# Tuning a nanobody against UPF0235 protein HXX20_03165

The binder covers an exposed strand of its target, the loop leading into it, parts of the neighboring helices and both chain ends. The target is UPF0235 protein HXX20_03165 from an unclassified Chloroflexota bacterium, and the binder is a 121-residue nanobody.

Target: MMNEDVIQADSGGVTLKVRVAPRSAKNGVAGLVEGALKITLTAPPVDGAANEALIETLAKLCRLRKSDITILSGHTARQKRVRLAGANLEKVKKALGLN

Starting nanobody: EVQLVESGGGLVQAGGSLRLSCAASGRIDSSLYIGWFRQAPGKERTFVARIFGGDGSTYYADSVKGRFTISRDNAKNTVYLQMNSLKPEDTAIYYCAAWFIDADGGREYYWGQGTQVTVSS

Here is the predicted structure of the unmutated complex.
């Protein structure tokens, strides 16, 4: 339930359940919180800035283009579902500390 | 900054048990991963187990699943590795480590000095 709810894959890519923590010291991964992958962001807790920072942070960590990353739900919430189009499950797990 | 000191290593017969401790100083209840790596003679350092300092979620290498248990005592700021059903191939120097996953700076590790575990047959 927990790790499987956090990250799921199909033939088209990977979907993540994330919880953003804005106004943090670093852009990175900070483990699991309530079944979501905690992503710290230096950006302020303003939805547009935080969402842009989330996409950029995931692109850097997973070595994807920003255009491959789409927020599917939770645009105004701390907990979000995010799509990584074309991403490989095992590479994403390694990049995000889920292995 | 995190400083780590391992203890609890020693010589044990195959099938026996040991508990390793990693005492941490500084703030380890933050966004850090904390865990154990090991290095057998002539081999590279390999992952054993980790626990997340926030929610306590755990992850284990396949070679130790079911035999080793990682846990944390927040009050003592200490992480433990309970090693049961030990085998000679578990012989190694065991290192405690703490790390972040940082998009801009990569994965930074803080390492302890290591503690020797020797499993005799």
């Amino acid at each position: 339930m927990m790790n499987e709810d956090v990250i799921q894959a199909d033939s088209g890519g990977v979907t993540l359940k994330v919880r953003v923590a804005p106004r943090s010291a670093k852009n990175g991964v900070a483990g699991l919180v309530e079944g979501a992958l905690k992503i710290t962001l230096t950006a302020p807790p303003v939805d547009g800035a935080a969402n842009e920072a989330l996409i950029e942070t995931l692109a850097k960590l997973c070595r994807l283009r920003k255009s491959d990353i789409t927020i599917l739900s939770g645009h105004t919430a701390r907990q979000k579902r995010v799509r990584l189009a074309g991403a490989n499950l095992e590479k994403v797990k390694k990049a995000l500390g889920l292995n | 900054e995190v400083q780590l000191v391992e203890s609890g290593g020693g010589l044990v017969q195959a099938g026996g048990s040991l508990r390793l401790s990693c005492a941490a100083s500084g703030r380890i209840d933050s966004s850090l991963y904390i865990g154990w790596f090991r290095q057998a003679p002539g081999k590279e350092r390999t992952f054993v187990a980790r626990i997340f300092g926030g929610d306590g979620s755990t992850y284990y290498a396949d070679s130790v699943k079911g035999r080793f248990t990682i846990s944390r005592d927040n009050a003592k700021n200490t992480v433990y590795l309970q090693m049961n059903s030990l085998k000679p191939e578990d012989t190694a120097i065991y290192y405690c480590a703490a790390w972040f996953i940082d998009a801009d700076g990569g994965r930074e590790y803080y390492w302890g000095q290591g503690t020797q575990v020797t499993v005799s047959s």

Every structure and outcome here comes from computation, and no affinity has been measured. Numbering runs sequentially along each chain, without an antibody numbering scheme.

Initially, the binder's CDR3 loop pairs backbone to backbone with the target, I101 with V29 and A103 with N27, while binder D104 forms a salt bridge to target K60. Binder Y33 (CDR1) and F52 (CDR2) lie against target G31. This design is the current lead until a step improves on it.

## 1. F100H and D102N

With F100H and D102N in CDR3, the modelled interface deteriorates. Both original residues graze target K26, and D102 also brushes N27, G28 and L61. The variant has no reliable docking arrangement, so the more polar ring and the lost charge cannot be judged separately.

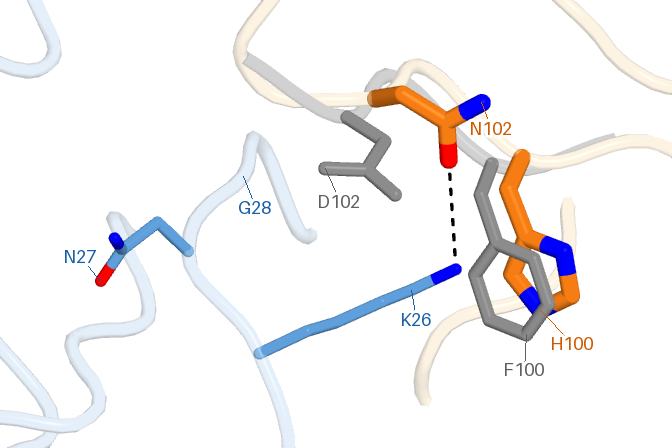
Binder substitutions F100H and D102N beside target K26, N27 and G28, with old side chains gray, new ones orange and target residues blue. Here and below, any dashes link polar atoms that lie close in one sampled model; the text follows the consensus of the predictions, so the two can differ.

## 2. S57V and F100D

Pairing S57V in CDR2 with F100D is computed to be unfavorable. Binder S57 only skims target L32. Aspartate at 100 might seem a natural partner for target K26, but the variant cannot be placed with confidence, and no salt bridge is established.

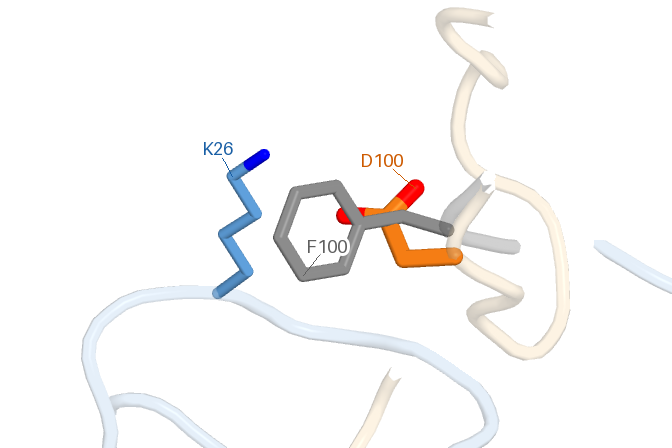
F100D near target K26, with the variant overlaid on the earlier design's pose.

## 3. S57T and D102M

Predicted affinity increases with S57T and D102M, and both enter the current lead. The binder's new threonine brushes target M2 and N3 instead of L32. Methionine keeps the aspartate's light contact with target N27, G28 and L61. An uncharged side chain may sit more comfortably there, but such faint contacts explain little.

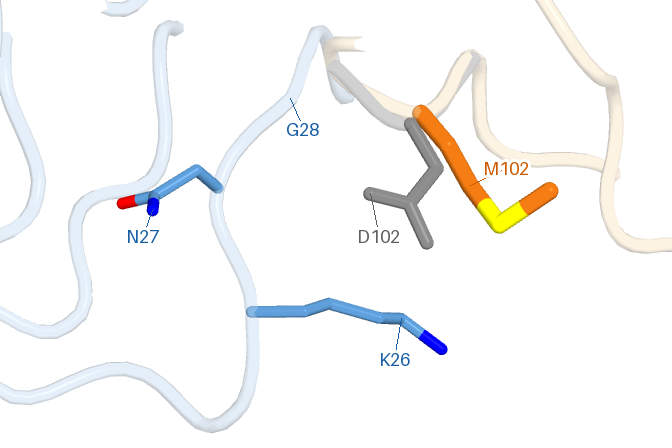
D102M alongside target K26, N27 and G28.

## 4. I101W and D104E

The CDR3 substitutions I101W and D104E are predicted to destabilize the complex greatly. In the lead, I101 both packs against target V29 and hydrogen-bonds to its backbone, whereas D104 now only grazes target K60. No dependable pose remains. A bulky tryptophan could plausibly pry the paired backbones apart.

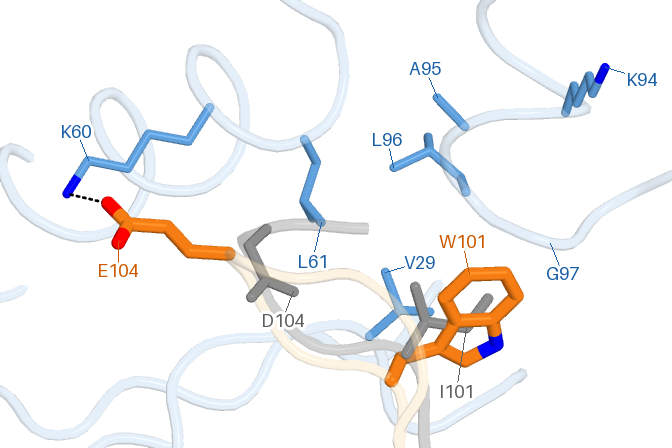
I101W and D104E among target V29, K60, L61 and K94 to G97.

## 5. T57S and F100M

T57S with F100M makes the modelled interface deteriorate sharply, leaving its geometry uncertain. Binder T57 has little contact to lose, but F100 in this lead spreads over target K26 to A30 and T40. Flexible methionine may be a poor replacement for a flat ring on that surface.

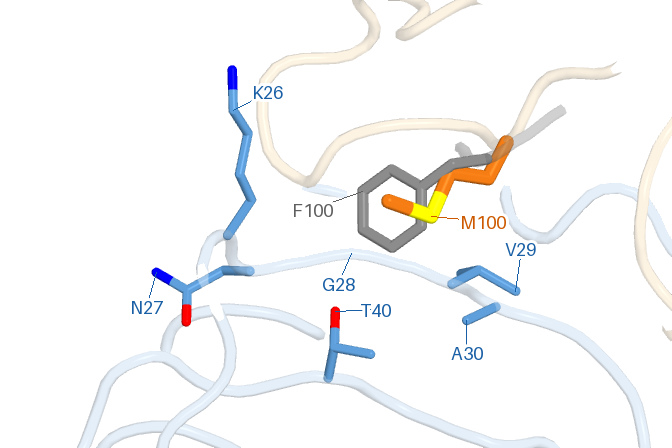
F100M over target K26 to A30 and T40.

## 6. Y33F and T57S

Y33F with T57S is computed to be strongly favorable, and the pair is carried forward. Without its hydroxyl, binder residue 33 still packs against target V29, G31 and G97, but gives up A30 and a hydrogen bond to the L96 backbone. The restored serine has no persistent contact.

Perhaps that hydrogen bond does not repay the cost of burying a polar group. Since T57S appears here too, F100M becomes the likelier culprit in step 5.

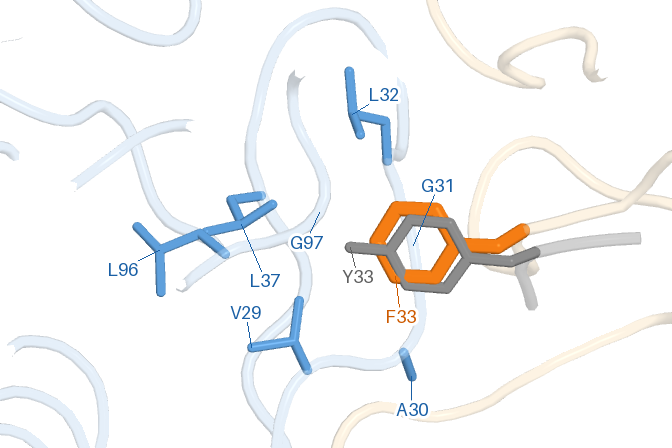
Y33F facing target V29 to L32, L96 and G97.

## 7. F100Y and E108Q

Predicted affinity decreases steeply with F100Y and E108Q, and the binder has no trustworthy placement. Tyrosine adds a hydroxyl to the ring covering the target strand, while glutamine removes the charge behind binder E108's salt bridge to target K26. Either could be responsible.

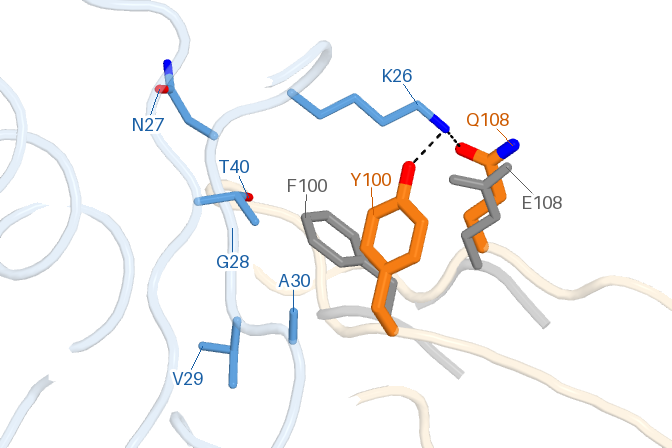
F100Y and E108Q near target K26 to A30 and T40.

## 8. F100M and A103H

Combining F100M with A103H is computed to be highly unfavorable. The binder loses its ring over the strand and gains bulk at 103, where alanine packs against target N27 and bonds to its backbone. The pose is unresolved, though a second setback involving F100M adds to the suspicion against it.

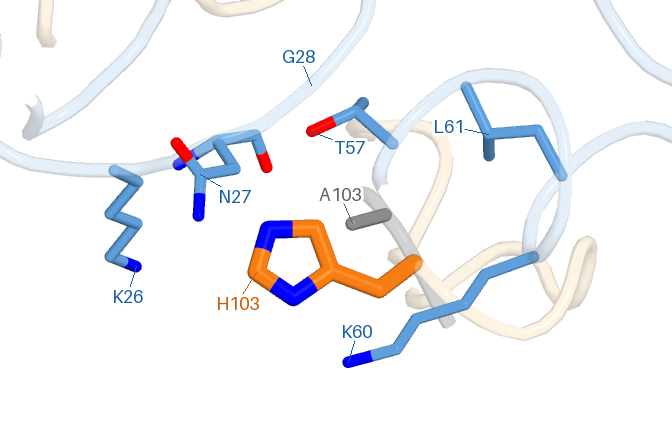
A103H near target K26 to G28, T57, K60 and L61.

## 9. S30V and S31A

In CDR1, S30V and S31A are predicted to destabilize the complex severely. Binder S30 skims target L32, and binder S31 pairs with that residue's backbone. Alanine could in principle keep such a bond, yet no convincing pose emerges. The serines may help shape the loop or keep it hydrated.

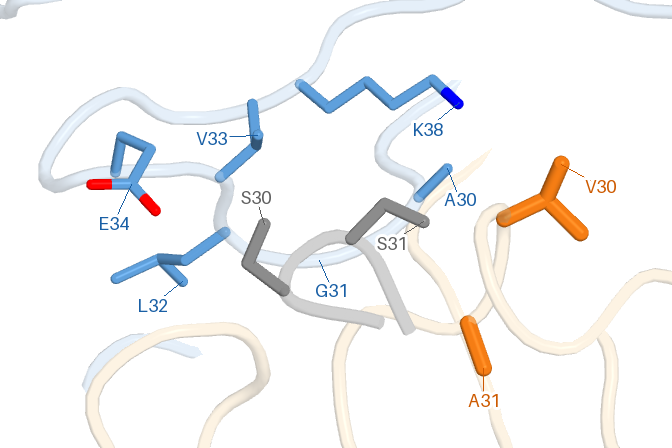
S30V and S31A near target A30 to E34 and K38, with the variant overlaid on the earlier design's pose.

## 10. I28T and F33P

The modelled interface improves with I28T and F33P, which join the current lead. Binder residue 28 has no lasting target contact in either form. Proline merely brushes target A30 and G31, surrendering the phenylalanine's packing, while binder F52 gains packing against target G31.

Tyrosine, phenylalanine and proline have now each occupied position 33, with smaller side chains accompanying better predictions. That may leave room for neighbors to settle against the strand, although each change has come with a second substitution.

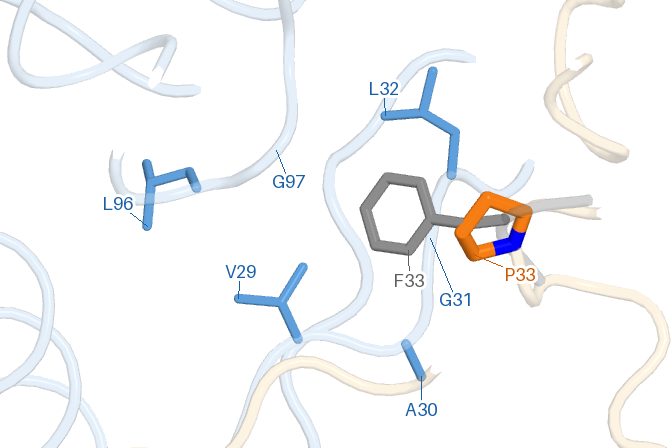
F33P opposite target V29 to L32, L96 and G97.

## 11. F52L and I101V

Predicted affinity decreases with F52L and I101V. Binder F52 covers target G31, L32 and L98, but leucine reaches only L32. Valine preserves both kinds of contact with target V29, so the lost ring is the more visible change.

Elsewhere, binder A103 gains a backbone bond to target L61. Binder D55 loses its hydrogen bond to the target N3 backbone, and binder S57 its packing against target M1.

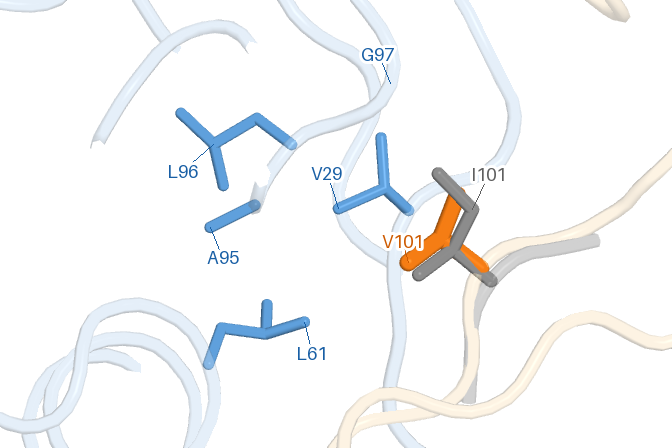
I101V beside target V29, L61 and A95 to G97.

## 12. A103R and Y110N

A103R and Y110N leave the modelled interface about as good as before, so the lead stays. Arginine keeps the contacts with target N27 and extends to target T57 and K60, showing that position 103 has room for a long side chain. Asparagine drops binder Y110's hydrogen bond to target K26, and the binder's D55 bond also goes. Gains and losses may cancel.

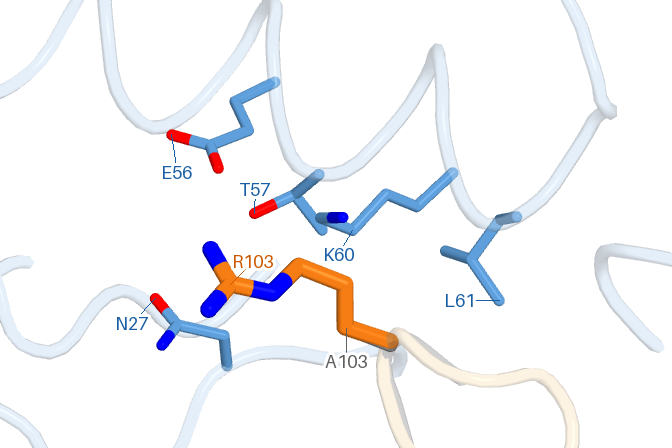
A103R beside target N27, E56, T57, K60 and L61.

## 13. Y59R and D104E

Predicted affinity is essentially unchanged by Y59R and D104E, and neither is kept. Arginine in CDR2 retains packing against target N99 and adds a hydrogen bond to its backbone. The longer glutamate reaches target K60 for a salt bridge, while binder D55 and S57 lose their contacts with the target's N-terminus. Tolerance of D104E here points toward I101W as the problem in step 4.

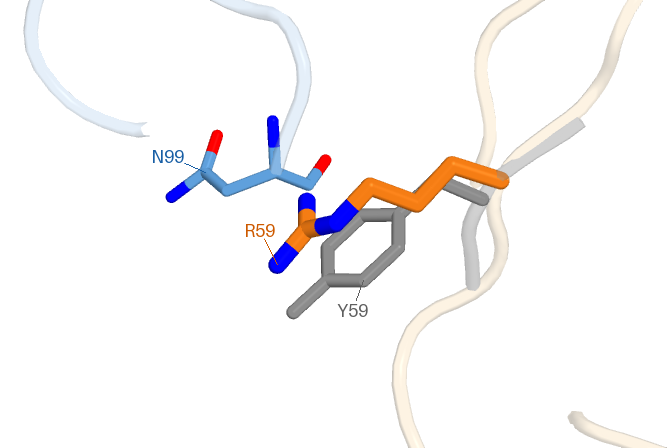
Y59R next to target N99.

## 14. E108M and Y110M

E108M with Y110M is computed to be roughly neutral and is not adopted. The salt bridge and hydrogen bond to target K26 both disappear, although binder M108 packs against that lysine. These polar contacts look dispensable, perhaps because water competes for them, which casts suspicion on F100Y in step 7.

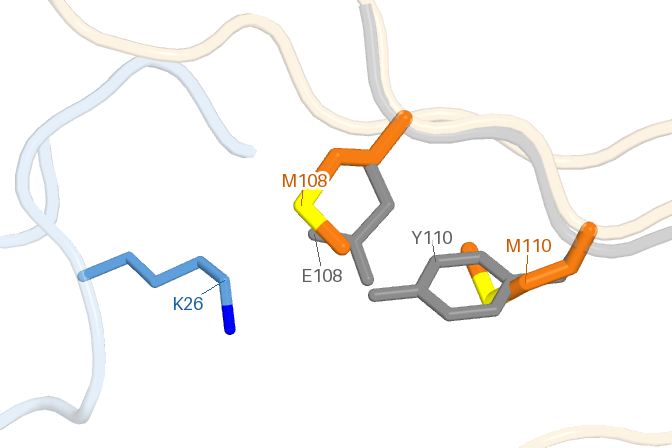
E108M and Y110M around target K26.

## 15. T28I and M102N

With T28I and M102N, the predicted stability of the complex hardly moves, and the lead is retained. Binder residue 28 stays off the target, and asparagine grazes target K26 to G28 and L61. Binder D55 and S57 again lose their contacts without evident cost. Indirectly, this suggests that F33P matters more in step 10, and F100H in step 1.

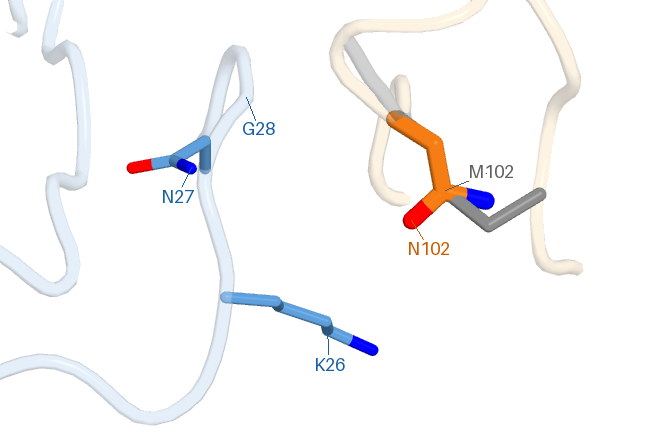
M102N alongside target K26, N27 and G28.

## 16. F100W and E108V

The pair F100W and E108V is predicted to destabilize the complex. Tryptophan packs against target K26 and A30 but loses the phenylalanine's hold on N27, G28, V29 and T40. Valine makes no stable contact with target K26. Since step 14 tolerates losing the salt bridge, the poorer fit of the larger ring is the likelier cause.

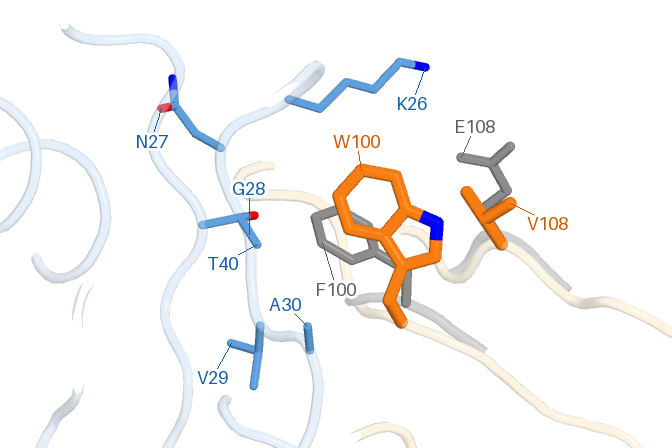
F100W and E108V by target K26 to A30 and T40.

## 17. L32F and Y59Q

The modelled interface deteriorates markedly with the binder substitutions L32F and Y59Q. Close packing fades to a light touch at both sites, against target A30 and N99 respectively. Binder F52 also lifts from target G31, and binder D55 and S57 release the target's N-terminus. The larger CDR1 side chain may hold the binder away from the strand, though its effect is not isolated.

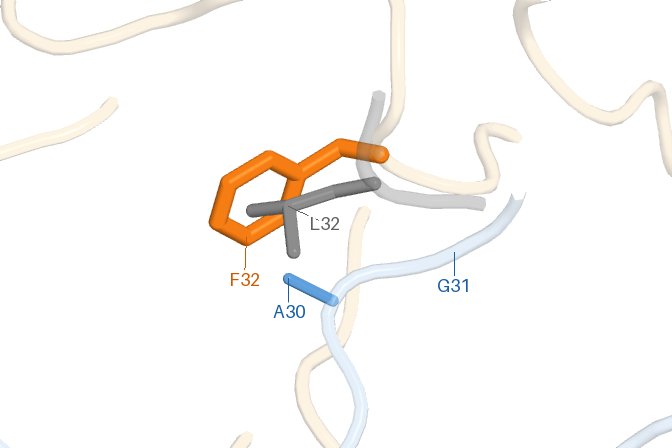
Binder substitution L32F opposite target A30 and G31.

## 18. G53D and G105S

Replacing two glycines through G53D and G105S is computed to be unfavorable. Binder residue 53 still skims target L32, while residue 105 loses its faint contact with target L61. Binder T58 gains a backbone bond to target M1, and binder M102 and A103 gain packing on target K26 and K60.

However, binder S31 loses its backbone pairing with target L32. The glycines may permit loop shapes that keep this strand contact in place.

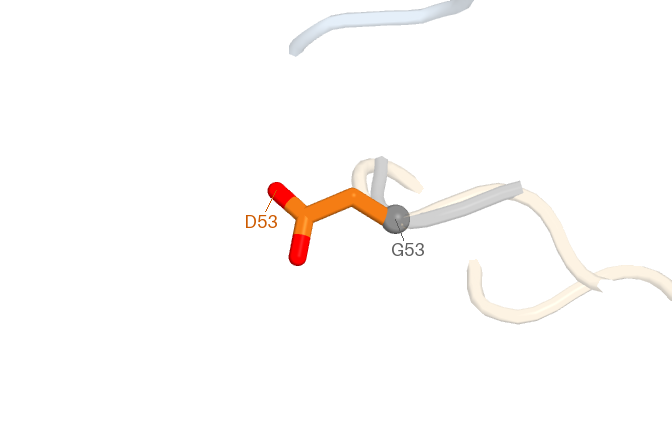
G53D, with no target residue close enough to be drawn.

## What this target wants from a binder

The best design overall is the lead from step 10. It differs from the start by I28T, Y33P and D102M, and its interface is confidently modelled and predicted to be far better.

Final nanobody: EVQLVESGGGLVQAGGSLRLSCAASGRTDSSLPIGWFRQAPGKERTFVARIFGGDGSTYYADSVKGRFTISRDNAKNTVYLQMNSLKPEDTAIYYCAAWFIMADGGREYYWGQGTQVTVSS

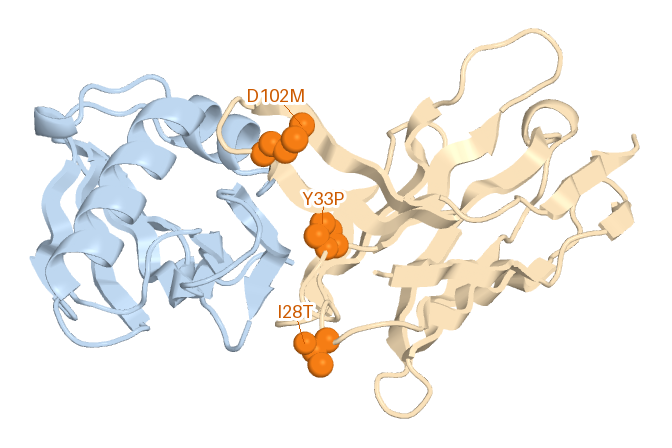
The final complex, with the target pale blue, the binder pale orange and side chains that differ from the start as orange spheres.

The predictions favor a binder that follows the target backbone from N27 to L32. Binder A103 and I101 pair with target N27 and V29, and binder S31 and G54 with target L32. Binder S31 also hydrogen-bonds to the target A30 backbone.

Target G28 and G31 have no side chains, which plausibly suits the flat phenylalanines at binder positions 100 and 52. Every variant replacing either ring fares worse, though always with a second substitution. On the binder, the models also favor leucine at 32, compact proline at 33, a modest aliphatic residue at 101, and tyrosine or arginine at 59. The latter meets target N99, whose backbone also bonds to binder R50.

Binder positions 28, 102, 103, 104, 108 and 110 each accept some change, and extra polar contacts at the rim bring no clear predicted gain. The predictions argue against added bulk at binder positions 32 and 101, against replacing S30 and S31 together, and against replacing G53 and G105 together.